Side-chain swaps in a nanobody against a methyltransferase DNA-binding domain

The target is a bacterial protein annotated as containing a methylated-DNA-[protein]-cysteine S-methyltransferase DNA binding domain, and the sequence used may cover just one domain.

Target sequence: MPKIDRKFKDMVYYFVFQIPEGRVMTYGQLATLCGYPRAARAVGQIAHFGPIDLPWHRVVNKKGGLAATFSFGGLEGQRKLLEQEGIDIVDNRINNLEEYLWQPINYR

Starting nanobody: QLQLVESGGGLVQAGGSLRLSCTASGSTGSMGWFRQGPGKEREFVAYISGDGDSTYYADSVKGRFTISRDNAKNTLYLQMNSLKSEDTAVYYCAAIDYSSRGTRVWGKGTRVTVSS

Modelled complex:
Amino acid sequence: MPKIDRKFKDMVYYFVFQIPEGRVMTYGQLATLCGYPRAARAVGQIAHFGPIDLPWHRVVNKKGGLAATFSFGGLEGQRKLLEQEGIDIVDNRINNLEEYLWQPINYR
Amino acid sequence: QLQLVESGGGLVQAGGSLRLSCTASGSTGSMGWFRQGPGKEREFVAYISGDGDSTYYADSVKGRFTISRDNAKNTLYLQMNSLKSEDTAVYYCAAIDYSSRGTRVWGKGTRVTVSS
């Protein structure tokens, strides 16, 4: 796994800042778009230690699972934020994840 | 509710410069600039973190545009140099308002027209 450098962190912040209300991305999807497709764990570290003012509630694991370490109230906090955006959550996992995945148009 | 107001747009010759400003009604976290050209979708231009330490630019503007902020004035800036006709767009300021559960807030935009 590559070291988390400033460029990688900045690219992750850039994509997370853009995620629309009612949509999500996965840690793996972010890692791939940033040029490090095997670095999903590093994206998780960036989310954990990154700016709390980004919409990290819109970032989930590959099965749509929520984060117990989410800064605004853990699993319940993240669930409430996503449900307020119209995302269907069952057992702390997004139901039908593919329905809510977002792909930036400018970065295929 | 957080409000954002852009200013500084106008008509400029290709190769010229403009500086856009965005004043927030209160403290903000991360902010960015987006733009929408004629007949195009809104696209990302630049991002800056709440403390100003992290920036990122779209490839189309790297080296020509500089994003900055003055947190004492709740103001975001975009210095645009070496302007090209393809930079013609309405430029929008954006921020995430966590007091509204992470709602993205937009300004009404400021128009930039680059004549060749």

The target's site combines a helical face, including R6, D10, Y13, Y14, F17 and Q18, with a loop running from P51 to R58; F72 and L81 also belong to it. Both chains are numbered sequentially, without an antibody numbering scheme. Every structure and effect on binding here is a model's prediction, presumably a sensible guess but never a measurement.

Variant 1. The swap I96G, at the start of the binder's CDR3, is predicted to bind much more tightly and becomes the working design. Isoleucine rests against target F17 and P55, whereas glycine only grazes F17 and D53. The pose shifts: binder D51 gains a salt bridge to target R6, and binder Y47 trades target Y13 for Y14. Although some other contacts go, removing bulk probably lets the whole nanobody settle better.

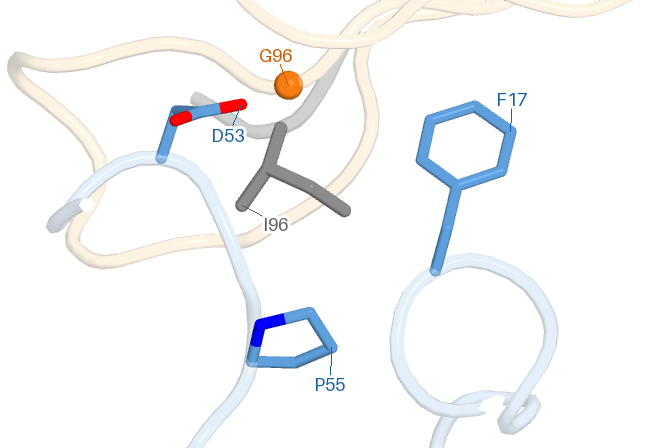
I96G beside target F17, D53 and P55, with the old side chain gray, the new one orange and target residues blue. These views use one predicted model apiece and draw its polar contacts as dashes; some don't hold up in repeat predictions, and the text doesn't count them.

Variant 2. With R101V, in CDR3, predicted affinity is much lower, so arginine stays. Either side chain lies against target F72. Elsewhere, binder D51 loses its salt bridge to target R6 and binder Y47 leaves target Y14, suggesting that the cost arises away from the swap.

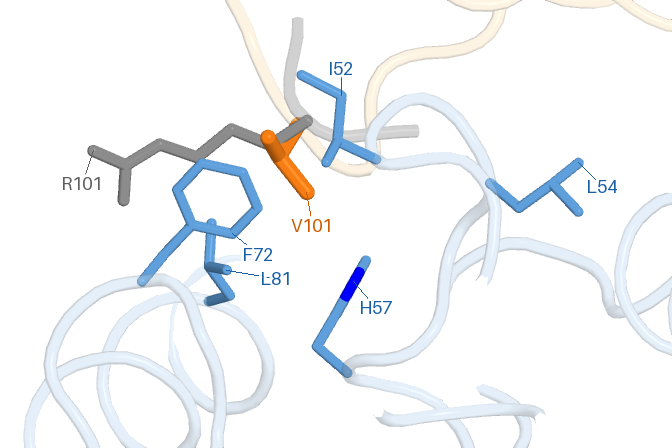
R101V with target I52, F72 and L81.

Variant 3. S30H, in CDR1, is expected to enhance affinity and is carried forward. Serine contacts target F17 and hydrogen-bonds through its backbone to target D53. Histidine keeps these, adds packing against target P51, D53 and L54, and makes a side-chain hydrogen bond to D53. A compact polar ring seems well suited to this mix of hydrophobic and acidic neighbours.

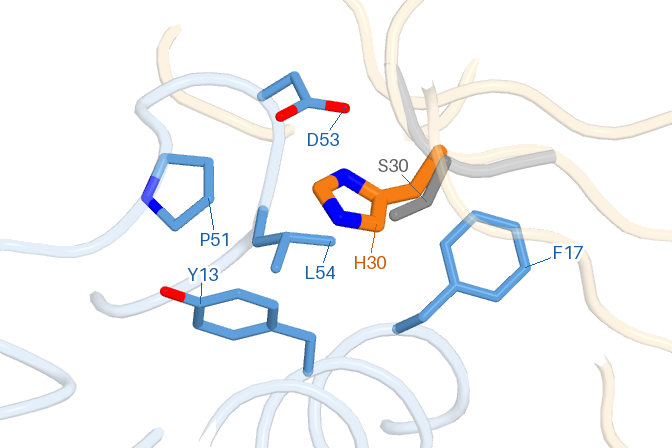
S30H among target F17, P51, D53 and L54.

Variant 4. Y98R, in CDR3, is predicted to be tolerated, with no clear change, and is not adopted. Arginine lies against target I52 and D53 just as tyrosine does. No salt bridge appears, so placing a positive charge beside an acid does not guarantee a gain.

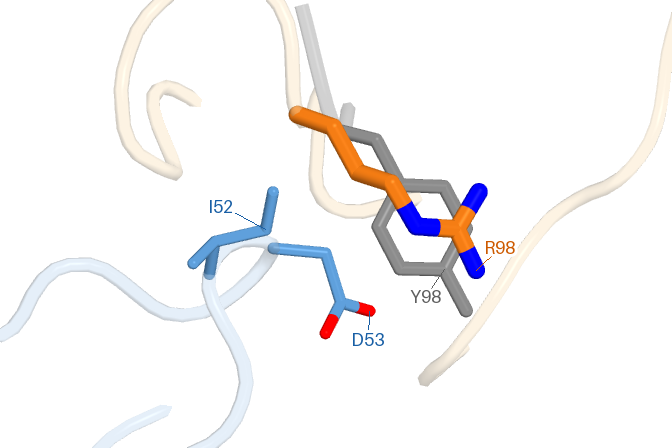
Y98R beside target I52 and D53.

Variant 5. The CDR3 swap G102H underperforms the working design in silico. Glycine shares a backbone-to-backbone hydrogen bond with target I52, which histidine gives up while reaching target L81. The new packing apparently fails to repay the loss of that close approach.

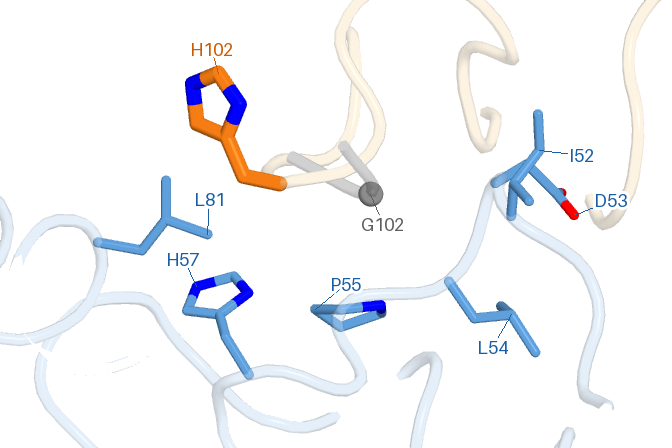
G102H near target I52, H57 and L81.

Variant 6. H30F is predicted to be highly damaging. Phenylalanine still meets target F17, P51 and L54 and adds Y13, but its side chain neither packs against nor hydrogen-bonds to target D53. New hydrogen bonds from binder G29 and S54 do not rescue it, which suggests that histidine's polarity matters.

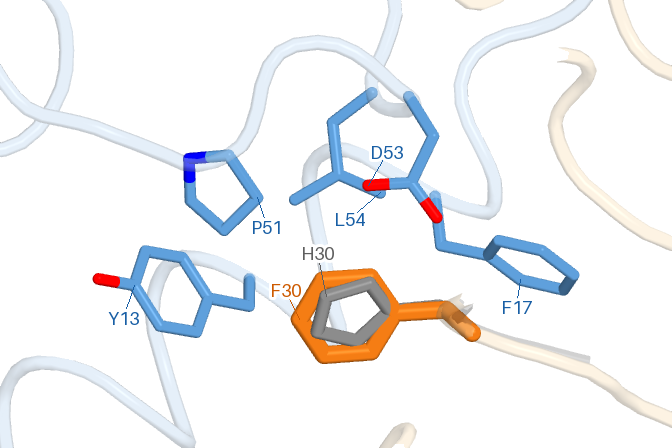
H30F with target Y13, F17 and D53.

Variant 7. R101V, now made alongside H30, gives higher predicted affinity and joins the working design. Contact with target F72 persists, while binder R104 loses a hydrogen bond to the backbone of target I19. These contacts do not explain the gain, but the losses seen in variant 2 do not recur. A swap's effect can reverse with its background.

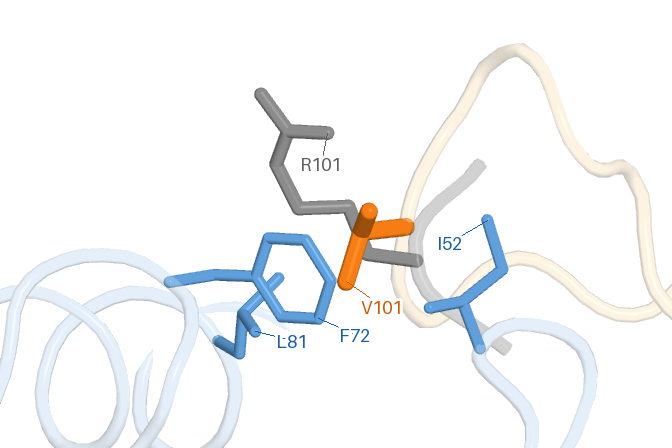
R101V beside target I52, F72 and L81.

Variant 8. Repeated with V101 in place, Y98R is predicted to bind more weakly. Arginine now only brushes target I52 and D53, and binder H30 stops packing against that aspartate. This loosening seems to outweigh a backbone hydrogen bond gained between binder G102 and target I52.

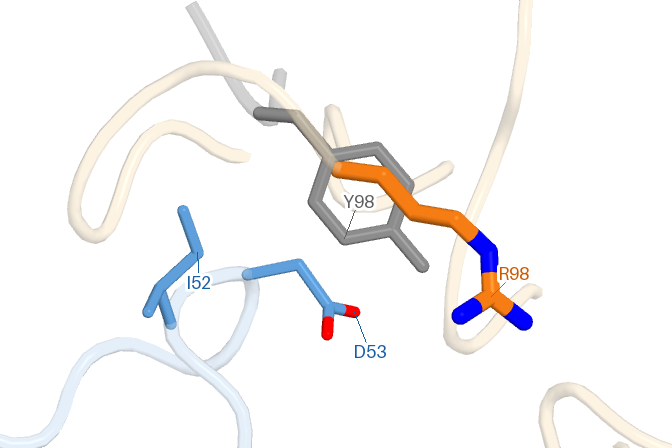
Y98R next to target I52 and D53.

Variant 9. H30Y is expected to reduce affinity sharply. The model cannot place this variant reliably, so there are no new contacts to interpret. Tyrosine may be too large for the spot histidine fills among target F17, P51, D53 and L54.

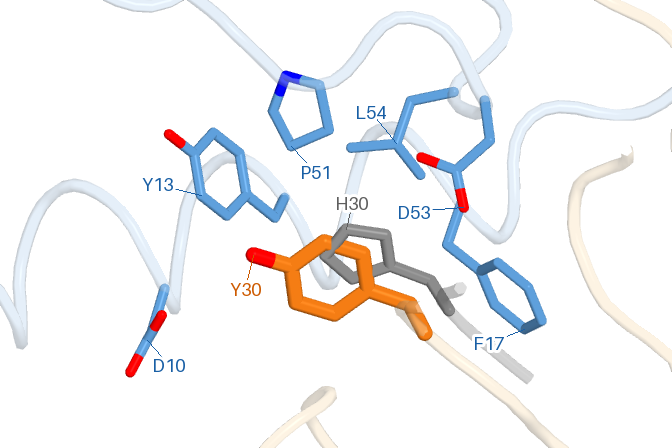
H30Y with target F17, P51, D53 and L54.

Variant 10. Predicted affinity is lower with A94V, in the framework just before CDR3. Alanine hardly reaches target F17, whereas valine packs against it. The contacts do not account for the decline, though a branched side chain may crowd this spot.

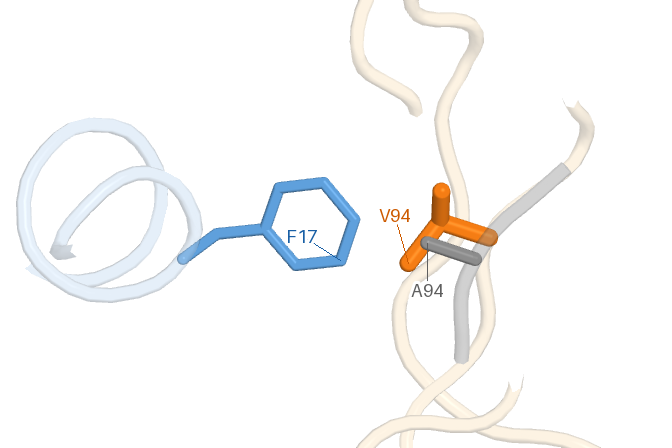
A94V beside target F17.

Variant 11. H30F, retried with V101 present, underperforms by a wide margin in silico. This time no dependable pose emerges. Together with variants 6 and 9, this suggests that larger aromatic rings cannot reproduce histidine's fit and its hydrogen bond to target D53.

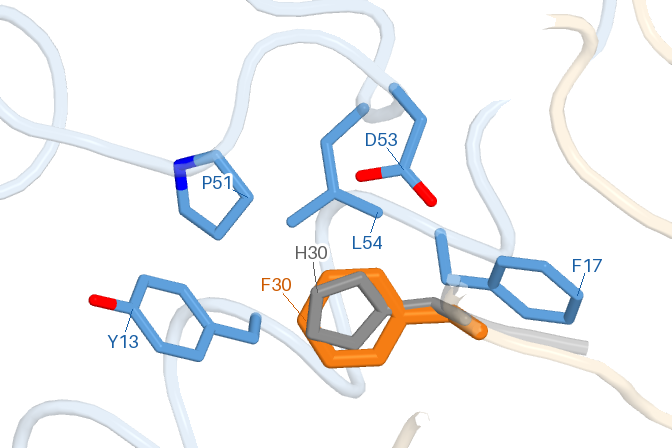
H30F among target Y13, F17, P51, D53 and L54.

Variant 12. Y47M, at the start of CDR2, is predicted to bind far more weakly. Tyrosine spans target Y13, Y14 and F17; methionine misses Y13, and binder H30 also loses its packing against target D53. Despite contacts gained by binder Y56 and R104, a flexible chain seems a poor substitute for a broad ring on this aromatic patch.

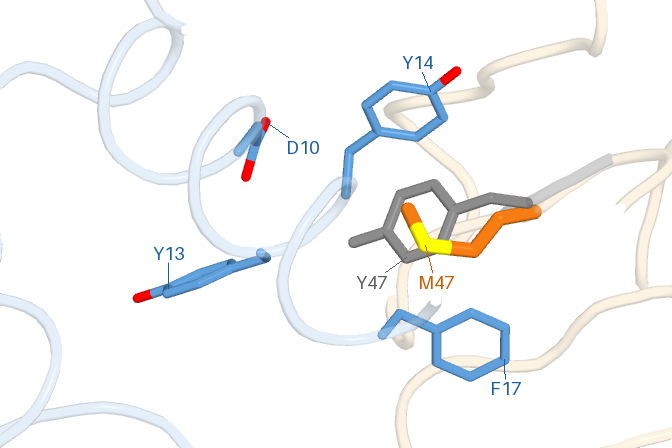
Y47M facing target Y13, Y14 and F17.

Variant 13. R104M, late in CDR3, leaves predicted affinity about the same, and arginine is retained. Both residues lean on target F17. Methionine gives up a hydrogen bond to that residue's backbone but also removes a positive charge close to target R58, so the effects may cancel.

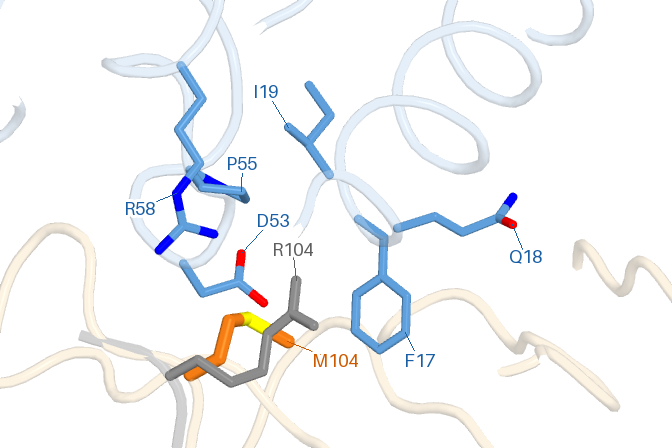
R104M near target F17, Q18 and R58.

Variant 14. G32F, just past the CDR1 loop, is predicted to be severely damaging. Glycine lies at the edge of contact with target F17, and the phenylalanine variant yields no trustworthy pose. There is probably no room for a ring here.

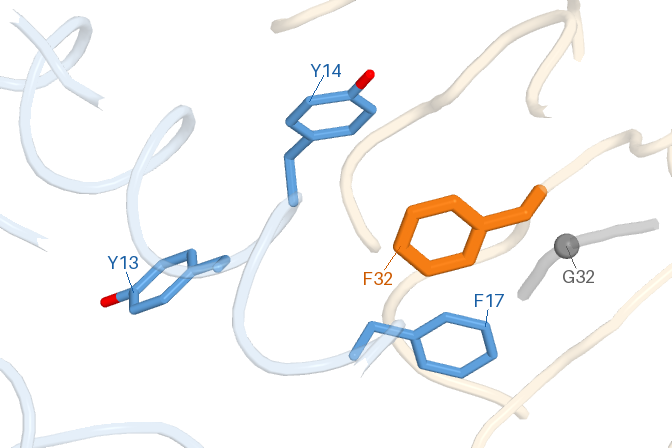
G32F with target Y13, Y14 and F17.

Variant 15. With G96A, predicted affinity is far lower. Alanine presses on target D53, which glycine only skims, and binder H30 loses its side-chain hydrogen bond to that residue. Gains at binder Y56 and G102 do not compensate. Since isoleucine also fares much worse than glycine, even a methyl group may obstruct the fit.

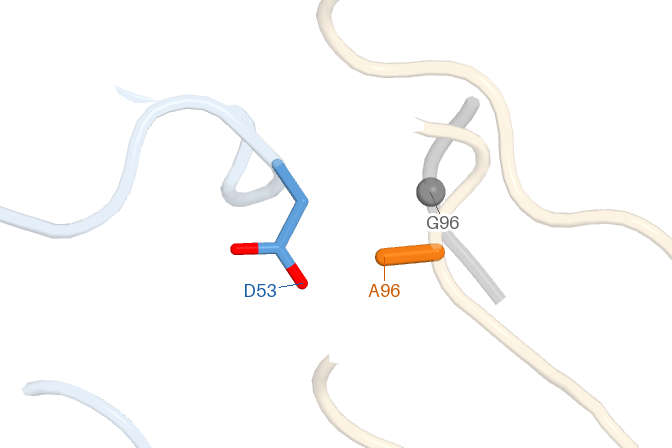
G96A beside target D53.

Variant 16. G102A is expected to reduce affinity greatly. In the current working design, glycine makes only glancing contact with target H57, R58 and E85; alanine's contacts, with target I52, L54, P55 and H57, are just as faint and explain little. As histidine also underperforms here, the loop may need glycine's backbone freedom.

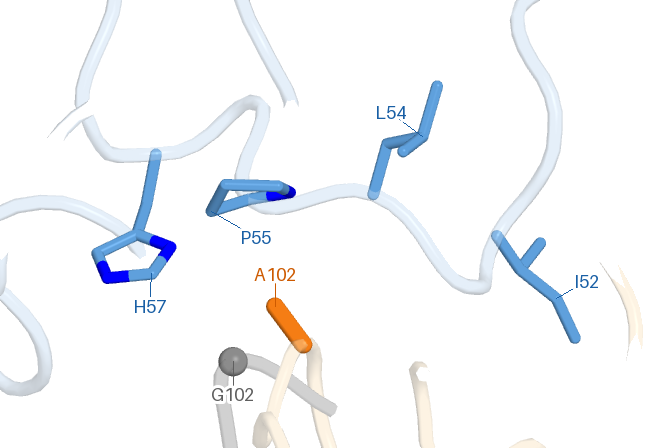
G102A near target I52, L54, P55 and H57.

Variant 17. Y98W underperforms in silico, so tyrosine stays. Tryptophan covers the same target residues, I52 and D53, and binder R104 regains its hydrogen bond to the backbone of target I19. The larger ring finds no new partner, and the contacts leave the drop unexplained.

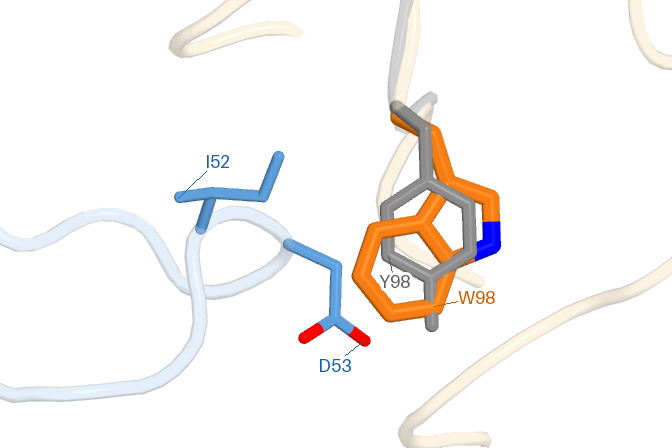
Y98W beside target I52 and D53.

The best design overall is variant 7, which carries I96G, S30H and R101V. It is predicted to bind much more tightly than the starting nanobody, and its interface is modelled with confidence.

Final sequence: QLQLVESGGGLVQAGGSLRLSCTASGSTGHMGWFRQGPGKEREFVAYISGDGDSTYYADSVKGRFTISRDNAKNTLYLQMNSLKSEDTAVYYCAAGDYSSVGTRVWGKGTRVTVSS

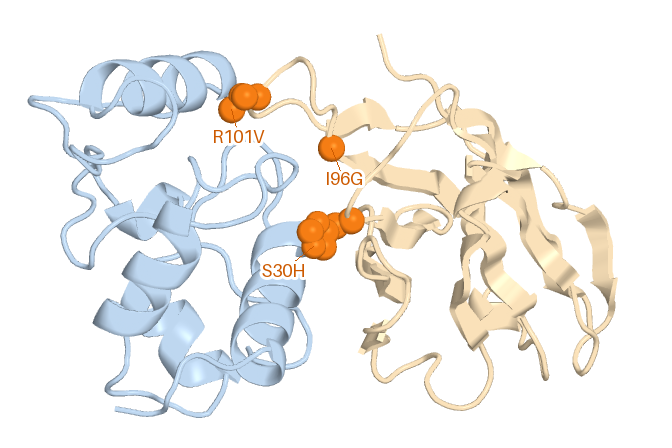
The final complex, with the target pale blue, the binder pale orange and the side chains that differ from the start as orange spheres.

The predictions favor a binder that covers the target's helix with aromatic side chains. Binder Y47 spans target Y13, Y14 and F17, while binder F34, F44 and Y56 between them cover target M11, Y14, F17 and Q18. An acid at binder position 51 pairs with target R6. Of these positions only 47 is varied, and there tyrosine is strongly preferred to methionine.

At the target's loop, the predictions favor histidine at binder position 30, where it both packs and hydrogen-bonds to target D53, and tyrosine at 98, against target I52 and D53. Valine at 101, facing target F72, is advantageous only once H30 is present, and position 104 accepts arginine or methionine.

Leaving space appears to matter as much as filling it: the predictions favor glycine at binder positions 32, 96 and 102, and alanine over valine at 94. The swaps to avoid are those that add bulk at these small residues, put a larger ring at 30 or 98, or remove the ring at 47.